Scientist: The surface this antibody Fv covers is one face of a helix and the neighbouring strand edge on a mercuric ion-binding protein from Komagataeibacter.

The target sequence is: MAATGLQQVEGIENMETLTINIGGMTCDGCASKVVHALESVEGVSMVQVSLEKGKATVTYDGRYTNVDDLFAAVDDAGFDAGY

The starting binder is: VH: EVQLVESGGGLVQPGGSLRLSCAASGFVFASFFMNWVRQAPGKGLEWVGEIKTEADGGTTHYAESVKGRFTISRDDSKNSLYLQMNSLKTEDTAVYYCARRMQVIIDGESLNTSLGPWGQGTTVTVSS VL: DIVMTQTPLSLSVTPGQPASISCKSSQSLLSDYGMTLLNWVLQKPGQSPQRLIYEADVRASGVPDRFSGSGSGTDFTLKISRVEAEDVGVYYCMQNLDPPTFGQGTKLEIK

Computed backbone of the complex, before any changes:
Amino acid sequence: MAATGLQQVEGIENMETLTINIGGMTCDGCASKVVHALESVEGVSMVQVSLEKGKATVTYDGRYTNVDDLFAAVDDAGFDAGY
Amino acid sequence: EVQLVESGGGLVQPGGSLRLSCAASGFVFASFFMNWVRQAPGKGLEWVGEIKTEADGGTTHYAESVKGRFTISRDDSKNSLYLQMNSLKTEDTAVYYCARRMQVIIDGESLNTSLGPWGQGTTVTVSS
Amino acid sequence: DIVMTQTPLSLSVTPGQPASISCKSSQSLLSDYGMTLLNWVLQKPGQSPQRLIYEADVRASGVPDRFSGSGSGTDFTLKISRVEAEDVGVYYCMQNLDPPTFGQGTKLEIK
Repeated sequence: MAATGLQQVEGIENMETLTINIGGMTCDGCASKVVHALESVEGVSMVQVSLEKGKATVTYDGRYTNVDDLFAAVDDAGFDAGY
Repeated sequence: EVQLVESGGGLVQPGGSLRLSCAASGFVFASFFMNWVRQAPGKGLEWVGEIKTEADGGTTHYAESVKGRFTISRDDSKNSLYLQMNSLKTEDTAVYYCARRMQVIIDGESLNTSLGPWGQGTTVTVSS
Repeated sequence: DIVMTQTPLSLSVTPGQPASISCKSSQSLLSDYGMTLLNWVLQKPGQSPQRLIYEADVRASGVPDRFSGSGSGTDFTLKISRVEAEDVGVYYCMQNLDPPTFGQGTKLEIK
């Protein structure tokens, strides 16, 4: 099932952008924890986090990772990942 | 596959000029800050400068050792990064690398968490 | 500029044995967002630099888990649990706060 918030990067095969809604991101250090978790996933090249919107946007190489791994990384960091 | 290929190195006399290029592929070049780093023969690495994306104003930042003499530019339509080097000195002799910055943004502020991948390098020799 | 001091500058290790490299910064590398902007870069003989560790303890893609980084504030360590022949090269620590600066490098050799 195609996930809401997932888009292929224009003109680059296997590069995708995922927008993740992140629950529980309410502290001063929460954004850095989310960034750290997502950067740790192989193939990630861009991470943007908004505390105000409760969202993260991740650009990654689909040959090395996928949506499930990215959601798991956020969940393992202590936050609720979703679309 | 991400690739960065530097070119334009060569032999030049002190006071001369040289322009380096870095051809990028395998990623959306326009979305990434790009960096130049150099390595003098037998020495360590030295950061030269960075250029931001057009979306962030396209601004540049330089090491004090090259400020006023070197200019970084980019052409996103050609996926290319440039280093214009003027008033060259013998101490500018080095292998020059381009490197991509991992893009991390928290609430609109960009953080420099790492550099990589790196290109293969191009050699500049400034000698009489 | 933030000064990065590496010790030792040269290290000779028997294959299969551990290695440890220290890097000390002249000021804290903790960013306003709680991230430590410390990188380790490896340059193998005749090659360009490659990412090894970033944010003090995050392994870059493709880096074996025998490499680990640790530390915070001003004191950082890179450890190789079992040195292999392919690990020879010069290891640099690098801070990314502003402007980026590198340590002097540590040359790792096999004895």

How do they meet?

Colleague: Everything I say about structure and binding comes from computed predictions, with nothing measured. Numbering runs sequentially along each chain, not by an antibody scheme. Binder residues are labelled heavy or light, and unlabelled ones are the target's. Heavy Q103, I105 and D107 in CDR-H3 pair their backbones with the strand at S45, V47 and V49, while the light chain covers the helix from S32 to S40. We compare each design with the best so far, the reference.

Scientist: Heavy G58 has no steady contact, and heavy I105 rests its side chain on Q48. Weaker or stronger: the binder with heavy G58->Y and heavy I105->T?

Colleague: Stronger, by prediction, and it becomes the reference. Heavy T105 keeps the backbone bonds but leaves Q48, and heavy Y58 finds no lasting partner. Elsewhere, contacts with G11, V44 and S40 appear. Threonine may suit the strand by being both beta-branched and polar, but neither change is isolated.

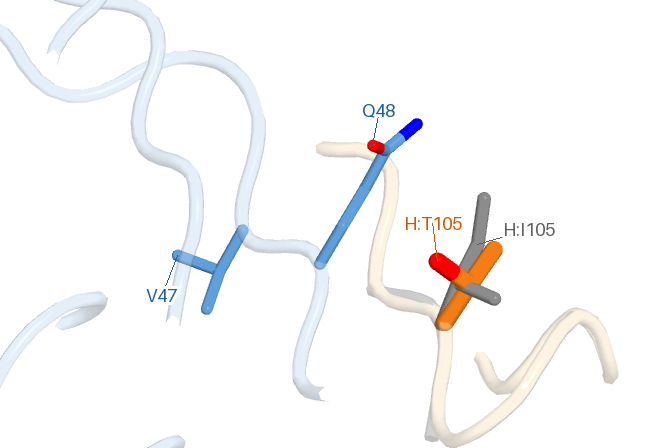
Heavy I105->T beside V47 and Q48, with the old side chain gray, the new one orange and target residues blue. Dashes in these pictures mark polar contacts in a single prediction; only those that persist from model to model count as bonds in the text.

Scientist: Light V58 lies against H36 on the helix. Is the light V58->L variant a weaker or stronger partner?

Colleague: Apparently neither, as modelled, so the reference stays. Leucine meets the same histidine, and its extra carbon seems to add little.

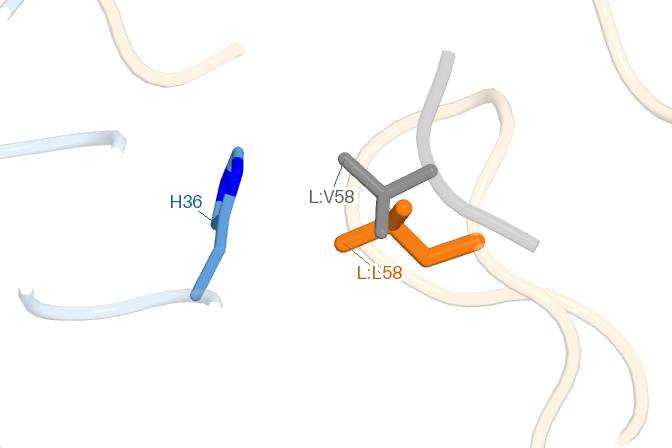
Light V58->L beside H36.

Scientist: Heavy F32 rests on S45, and light E55 touches H36 near the like-charged E39. Do heavy F32->I and light E55->T leave binding intact?

Colleague: No, they greatly impair predicted binding. Light T55 hydrogen-bonds to H36, but heavy I32 only grazes S45 and the binder shifts. Losing the aromatic ring may unseat CDR-H1, though either change could be responsible.

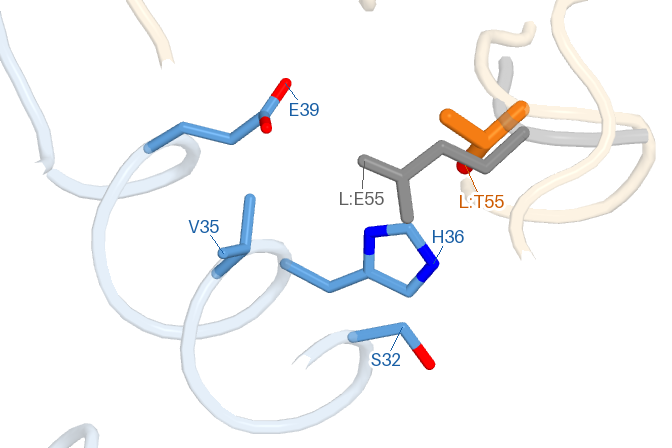
Light E55->T with S32, V35, H36 and E39.

Scientist: In CDR-L1, light Y33 contacts L51 and light G34 brushes S32. Is binding increased, decreased or unchanged by light Y33->R with light G34->Y?

Colleague: Decreased sharply in the prediction, which finds no reliable pose and so no contacts to interpret. The loop may not accommodate a new charge together with a ring in place of flexible glycine.

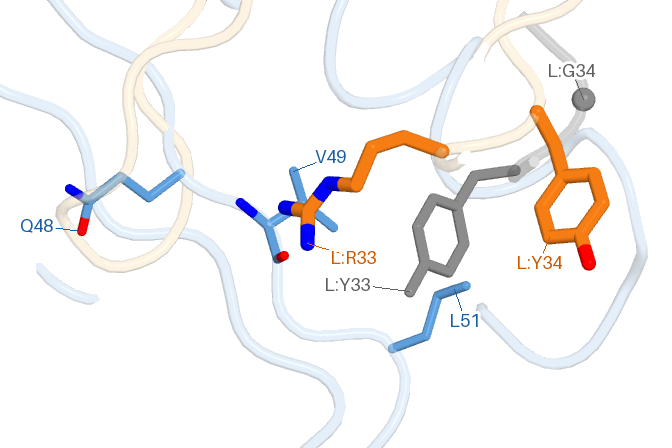
Light Y33->R and light G34->Y, laid onto the reference pose, with Q48, V49 and L51.

Scientist: Heavy D107 pairs with the V49 backbone and hydrogen-bonds to S50 and the L51 backbone. If heavy D107->L were made, would the binder lose grip?

Colleague: Yes, its predicted grip would loosen greatly. Leucine holds no steady contact, and the binder sits differently. Its side chain cannot accept hydrogen bonds, which probably costs an anchor at the strand's end.

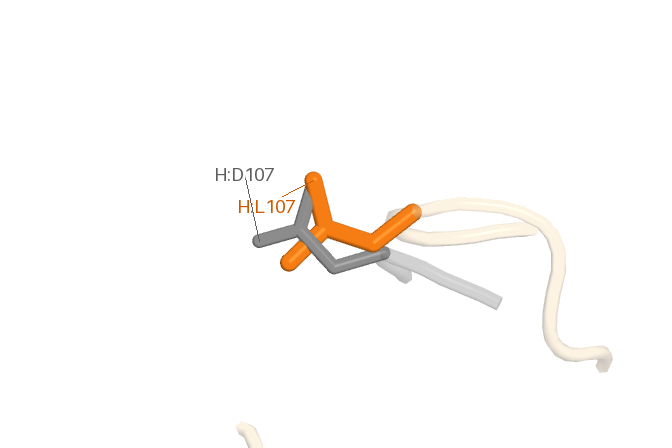
Heavy D107->L, with the reference laid onto this design's pose.

Scientist: Light Y54, in the framework, lies on H36 and E39 and hydrogen-bonds to S40. Weaker or stronger: light Y54->W combined with heavy D107->Y, at that same strand end?

Colleague: Much weaker, as computed, with no trustworthy placement. Losing the aspartate again is a plausible cause, although the bulkier tryptophan could also disturb the fit against the helix.

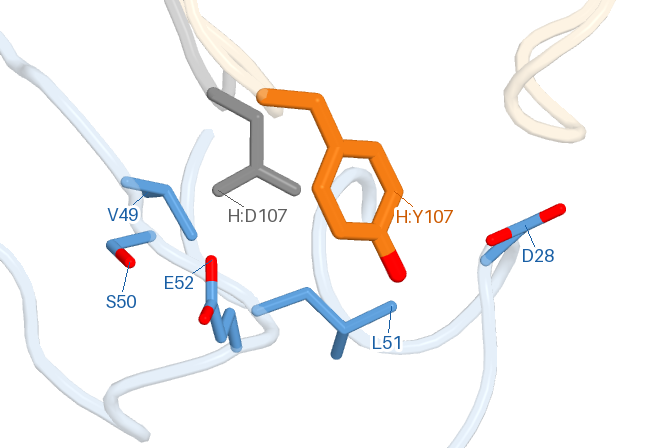
Heavy D107->Y with D28, V49, S50, L51 and E52.

Scientist: Heavy S31 skims M15 and S45, while light M35 covers S32 and V35. Is the design with heavy S31->D and light M35->D a weaker or stronger partner?

Colleague: Far weaker, it appears from the prediction. The aspartates hydrogen-bond to S45 and S32 respectively, but the methionine's contact with V35 goes, as does the backbone bond from heavy Q103 to S45. A charge beside nonpolar V35 may be part of the cost.

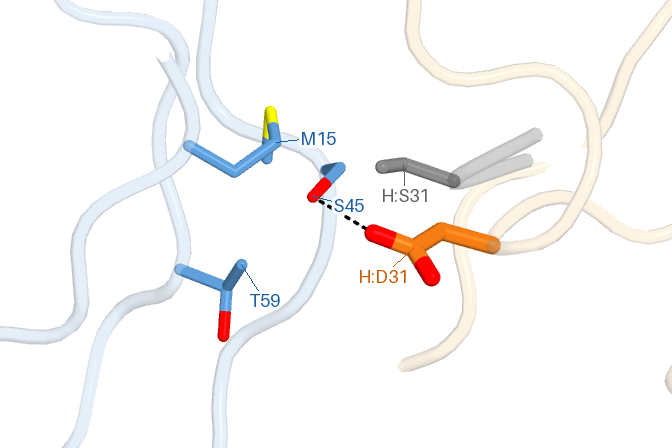
Heavy S31->D with M15, S45 and T59.

Scientist: Heavy Q103 pairs with S45 and V47 and leans on M46, and light V58 touches H36. Do heavy Q103->K and light V58->I leave binding intact?

Colleague: Yes, predicted binding is essentially untouched, and the reference stays. All those contacts persist, probably because the pairing uses the backbone and both replacements are near the originals in size.

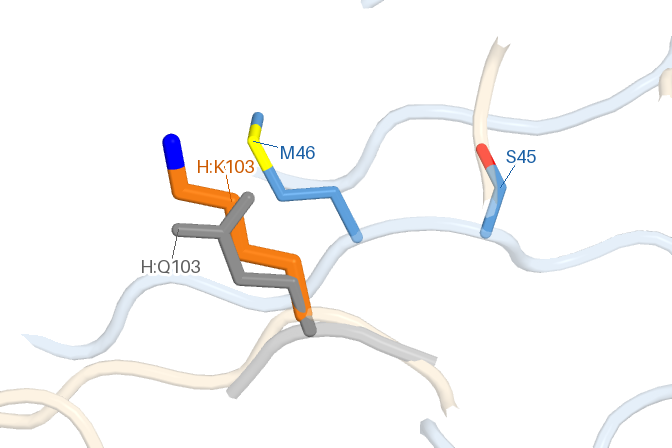
Heavy Q103->K beside S45 and M46.

Scientist: Heavy S31 hardly reaches M15 and S45, and light G34 hardly reaches S32. How would you classify the effect of heavy S31->M with light G34->E on binding?

Colleague: Increased, by prediction, making this the reference. Heavy M31 settles on M15 and light E34 on G29. Heavy A30 also reaches V9, and heavy D107 bonds to the E52 backbone. Longer side chains seem to extend both edges of the interface, though their shares are unclear.

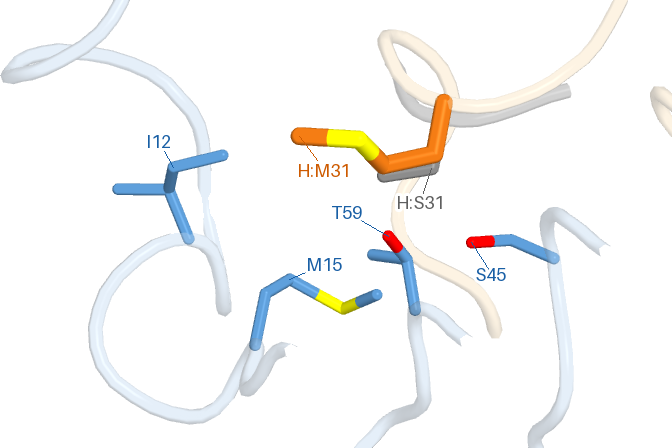
Heavy S31->M with I12, M15, S45 and T59.

Scientist: Heavy V28 now touches G11, I12 and M15, the last shared with heavy M31. With heavy V28->S and heavy M31->A, would the binder lose grip?

Colleague: Yes, its modelled grip would loosen. Heavy S28 keeps M15 and hydrogen-bonds to D61, but heavy A31 scarcely reaches the target, and the recent V9 and E52 contacts vanish. Polar gains apparently fail to repay the lost nonpolar packing.

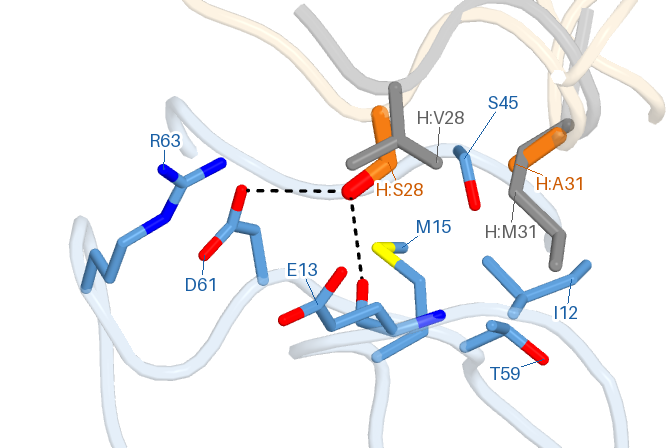
Heavy V28->S and heavy M31->A with target residues including I12, M15, S45 and D61.

Scientist: Heavy M102 sits against E39, V44 and S45, and heavy T105 pairs with V47 and V49. Do heavy M102->T and heavy T105->F leave binding intact?

Colleague: No, they severely impair computed binding. Heavy F105 keeps the pairing and adds M46 and Q48, but heavy T102 merely brushes E39, and CDR-H1 loses contacts. Threonine may be too short to bridge helix and strand, though the phenylalanine could share the blame.

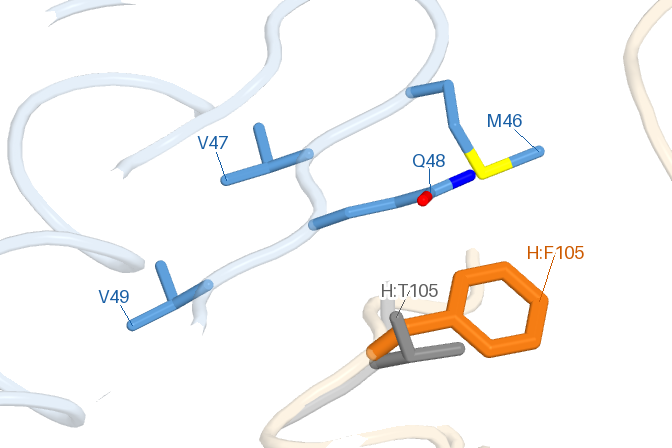
Heavy T105->F with M46, V47, Q48 and V49.

Scientist: Heavy F32 rests on S45. Is heavy F32->T, alone, a weaker or stronger partner for the target?

Colleague: Much weaker, the prediction suggests. Threonine only skims S45, neighbouring CDR-H1 contacts rearrange, and heavy Q103 loses its bond to S45. This single change shows that phenylalanine matters here, perhaps because its ring braces the loop against the strand.

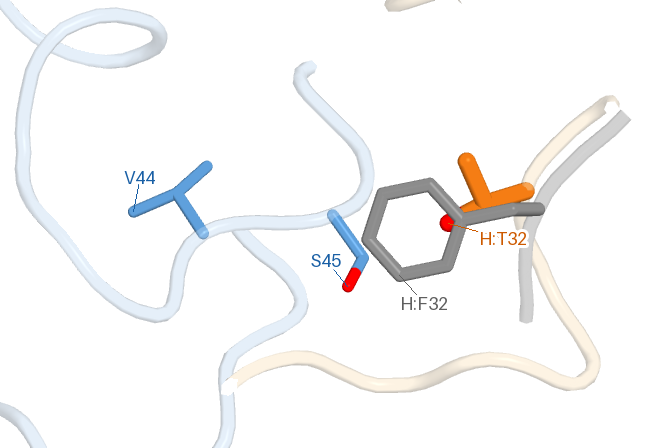
Heavy F32->T beside V44 and S45.

Scientist: Heavy M31 lies on M15, and light E55 sits near the like-charged E39. Does binding stay intact with heavy M31->T and light E55->K?

Colleague: No, predicted binding is impaired. Light K55 forms a salt bridge with E39 and a hydrogen bond to H36, while heavy T31 keeps M15 and bonds to S45. However, contacts with G11 and V9 disappear, and light Y54 leaves E39. Those losses may outweigh the attractive charge pair.

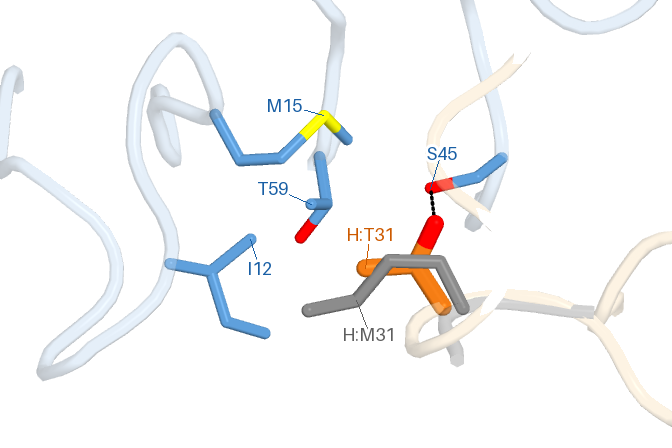
Heavy M31->T with I12, M15, S45 and T59.

Scientist: Heavy M31->S and heavy T105->I restore starting residues where the reference touches M15 and pairs with V47 and V49. Is binding increased, decreased or unchanged?

Colleague: Decreased greatly, as modelled. Heavy I105 keeps the pairing and regains Q48, but heavy S31 just grazes M46, and the V9 contact and E52 bond go. At least one of the two earlier changes therefore seems important.

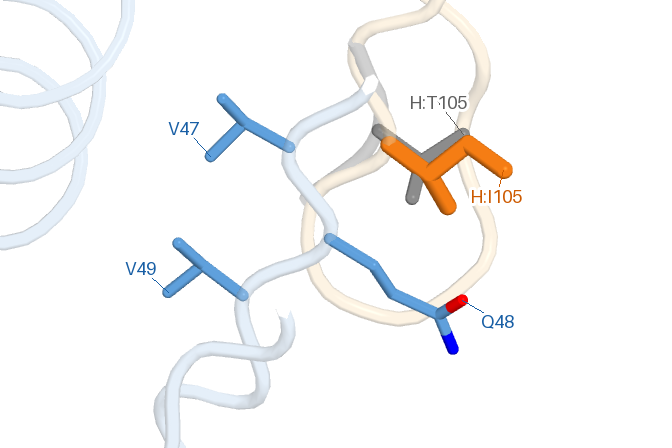
Heavy T105->I with V47, Q48 and V49.

Scientist: Heavy M102 contacts E39, V44 and S45, and light V58 contacts H36. Would a design with heavy M102->W and light V58->Y lose grip?

Colleague: Yes, its grip is expected to loosen. Both rings keep those partners, and the tryptophan hydrogen-bonds to E39. Yet heavy Q103 loses S45 and M46, and heavy M31 leaves M15, suggesting that the added bulk displaces neighbours.

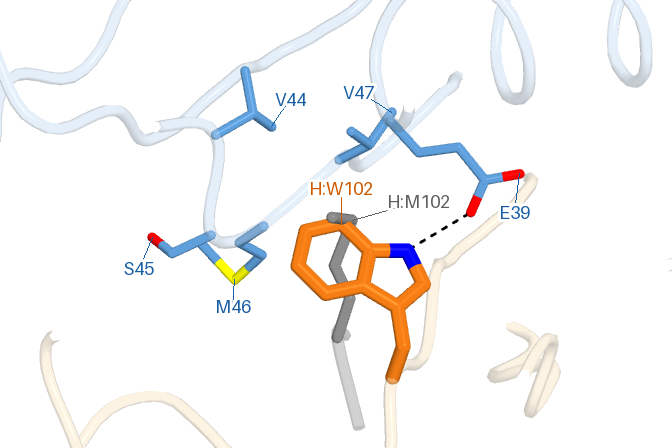
Heavy M102->W with E39, V44, S45, M46 and V47.

Scientist: In this reference, light Y33 only brushes D28, G29 and S32. Weaker or stronger: the binder with light Y33->F?

Colleague: Neither, by prediction, so the reference stays. Phenylalanine rests on D28, while light E34 leaves G29. The tyrosine's hydroxyl appears dispensable.

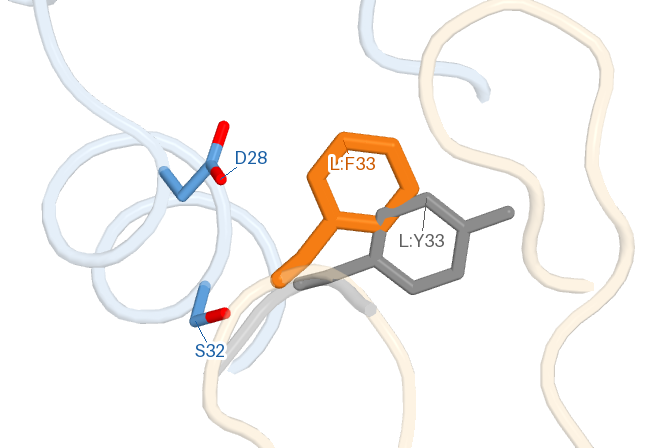
Light Y33->F beside D28 and S32.

Scientist: Light L37, in CDR-L1, has no lasting contact with the target. Is the light L37->K variant a weaker or stronger partner?

Colleague: Stronger, it appears from the prediction, and it becomes the reference. Lysine makes no steady contact either. Heavy M31 gains S45 and M46, heavy V104 gains V47, and light E55 is no longer close to E39, although heavy V28 loses I12 and heavy Q103 its S45 bond. The effect seems indirect, and the contacts do not establish its cause.

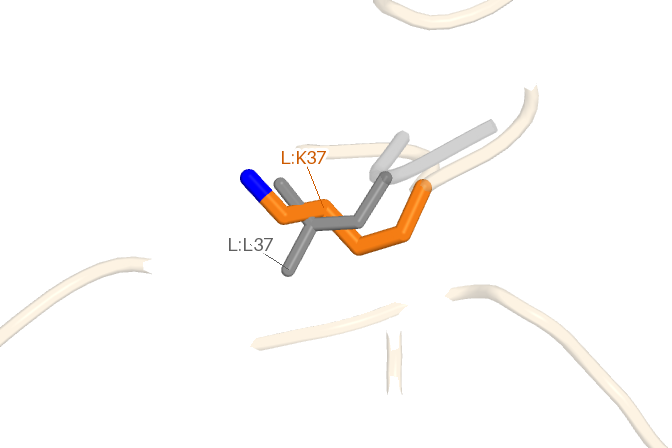
Light L37->K, with no target residue near enough to draw.

Scientist: Which design is best overall?

Colleague: That one, carrying heavy S31->M, heavy G58->Y, heavy I105->T, light G34->E and light L37->K. It is predicted to bind far better than the start, with a confidently modelled interface.

Its sequence is: VH: EVQLVESGGGLVQPGGSLRLSCAASGFVFAMFFMNWVRQAPGKGLEWVGEIKTEADGYTTHYAESVKGRFTISRDDSKNSLYLQMNSLKTEDTAVYYCARRMQVTIDGESLNTSLGPWGQGTTVTVSS VL: DIVMTQTPLSLSVTPGQPASISCKSSQSLLSDYEMTKLNWVLQKPGQSPQRLIYEADVRASGVPDRFSGSGSGTDFTLKISRVEAEDVGVYYCMQNLDPPTFGQGTKLEIK

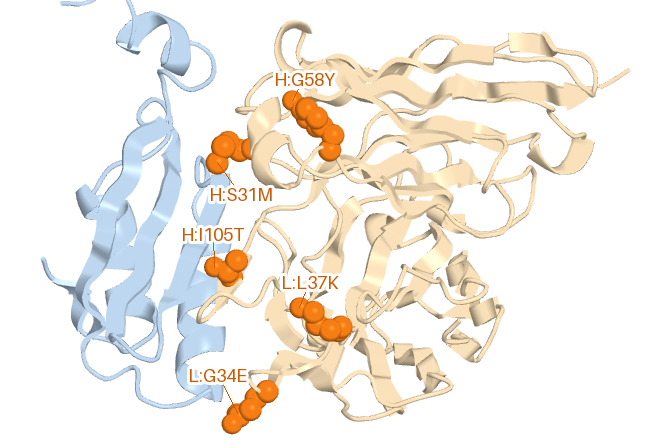
The whole final complex, with the target pale blue, the binder pale orange and side chains that differ from the start as orange spheres.

Scientist: What does this target want from a binder?

Colleague: The predictions favor a CDR-H3 that pairs its backbone with V47 and V49 through heavy positions 103, 105 and 107. They favor aspartate at heavy 107, where it bonds to the loop beyond the strand. Threonine suits heavy 105 and methionine heavy 102, though that evidence comes from paired changes, while nonpolar heavy V104 and I106 cover V35. In CDR-H1, they favor phenylalanine at heavy 32 and, less certainly, nonpolar side chains at heavy 28 and 31.

Along the helix, the favored design keeps light M35 and Y54 and adds light E34, with light K37 helping without steady contact. Light 33 accepts tyrosine or phenylalanine, and light 58 valine, leucine or isoleucine. The predictions argue against replacing heavy D107 or shrinking heavy F32. They also caution against trading packing for polar contacts, since several designs gain hydrogen bonds, and one a salt bridge, yet fare worse.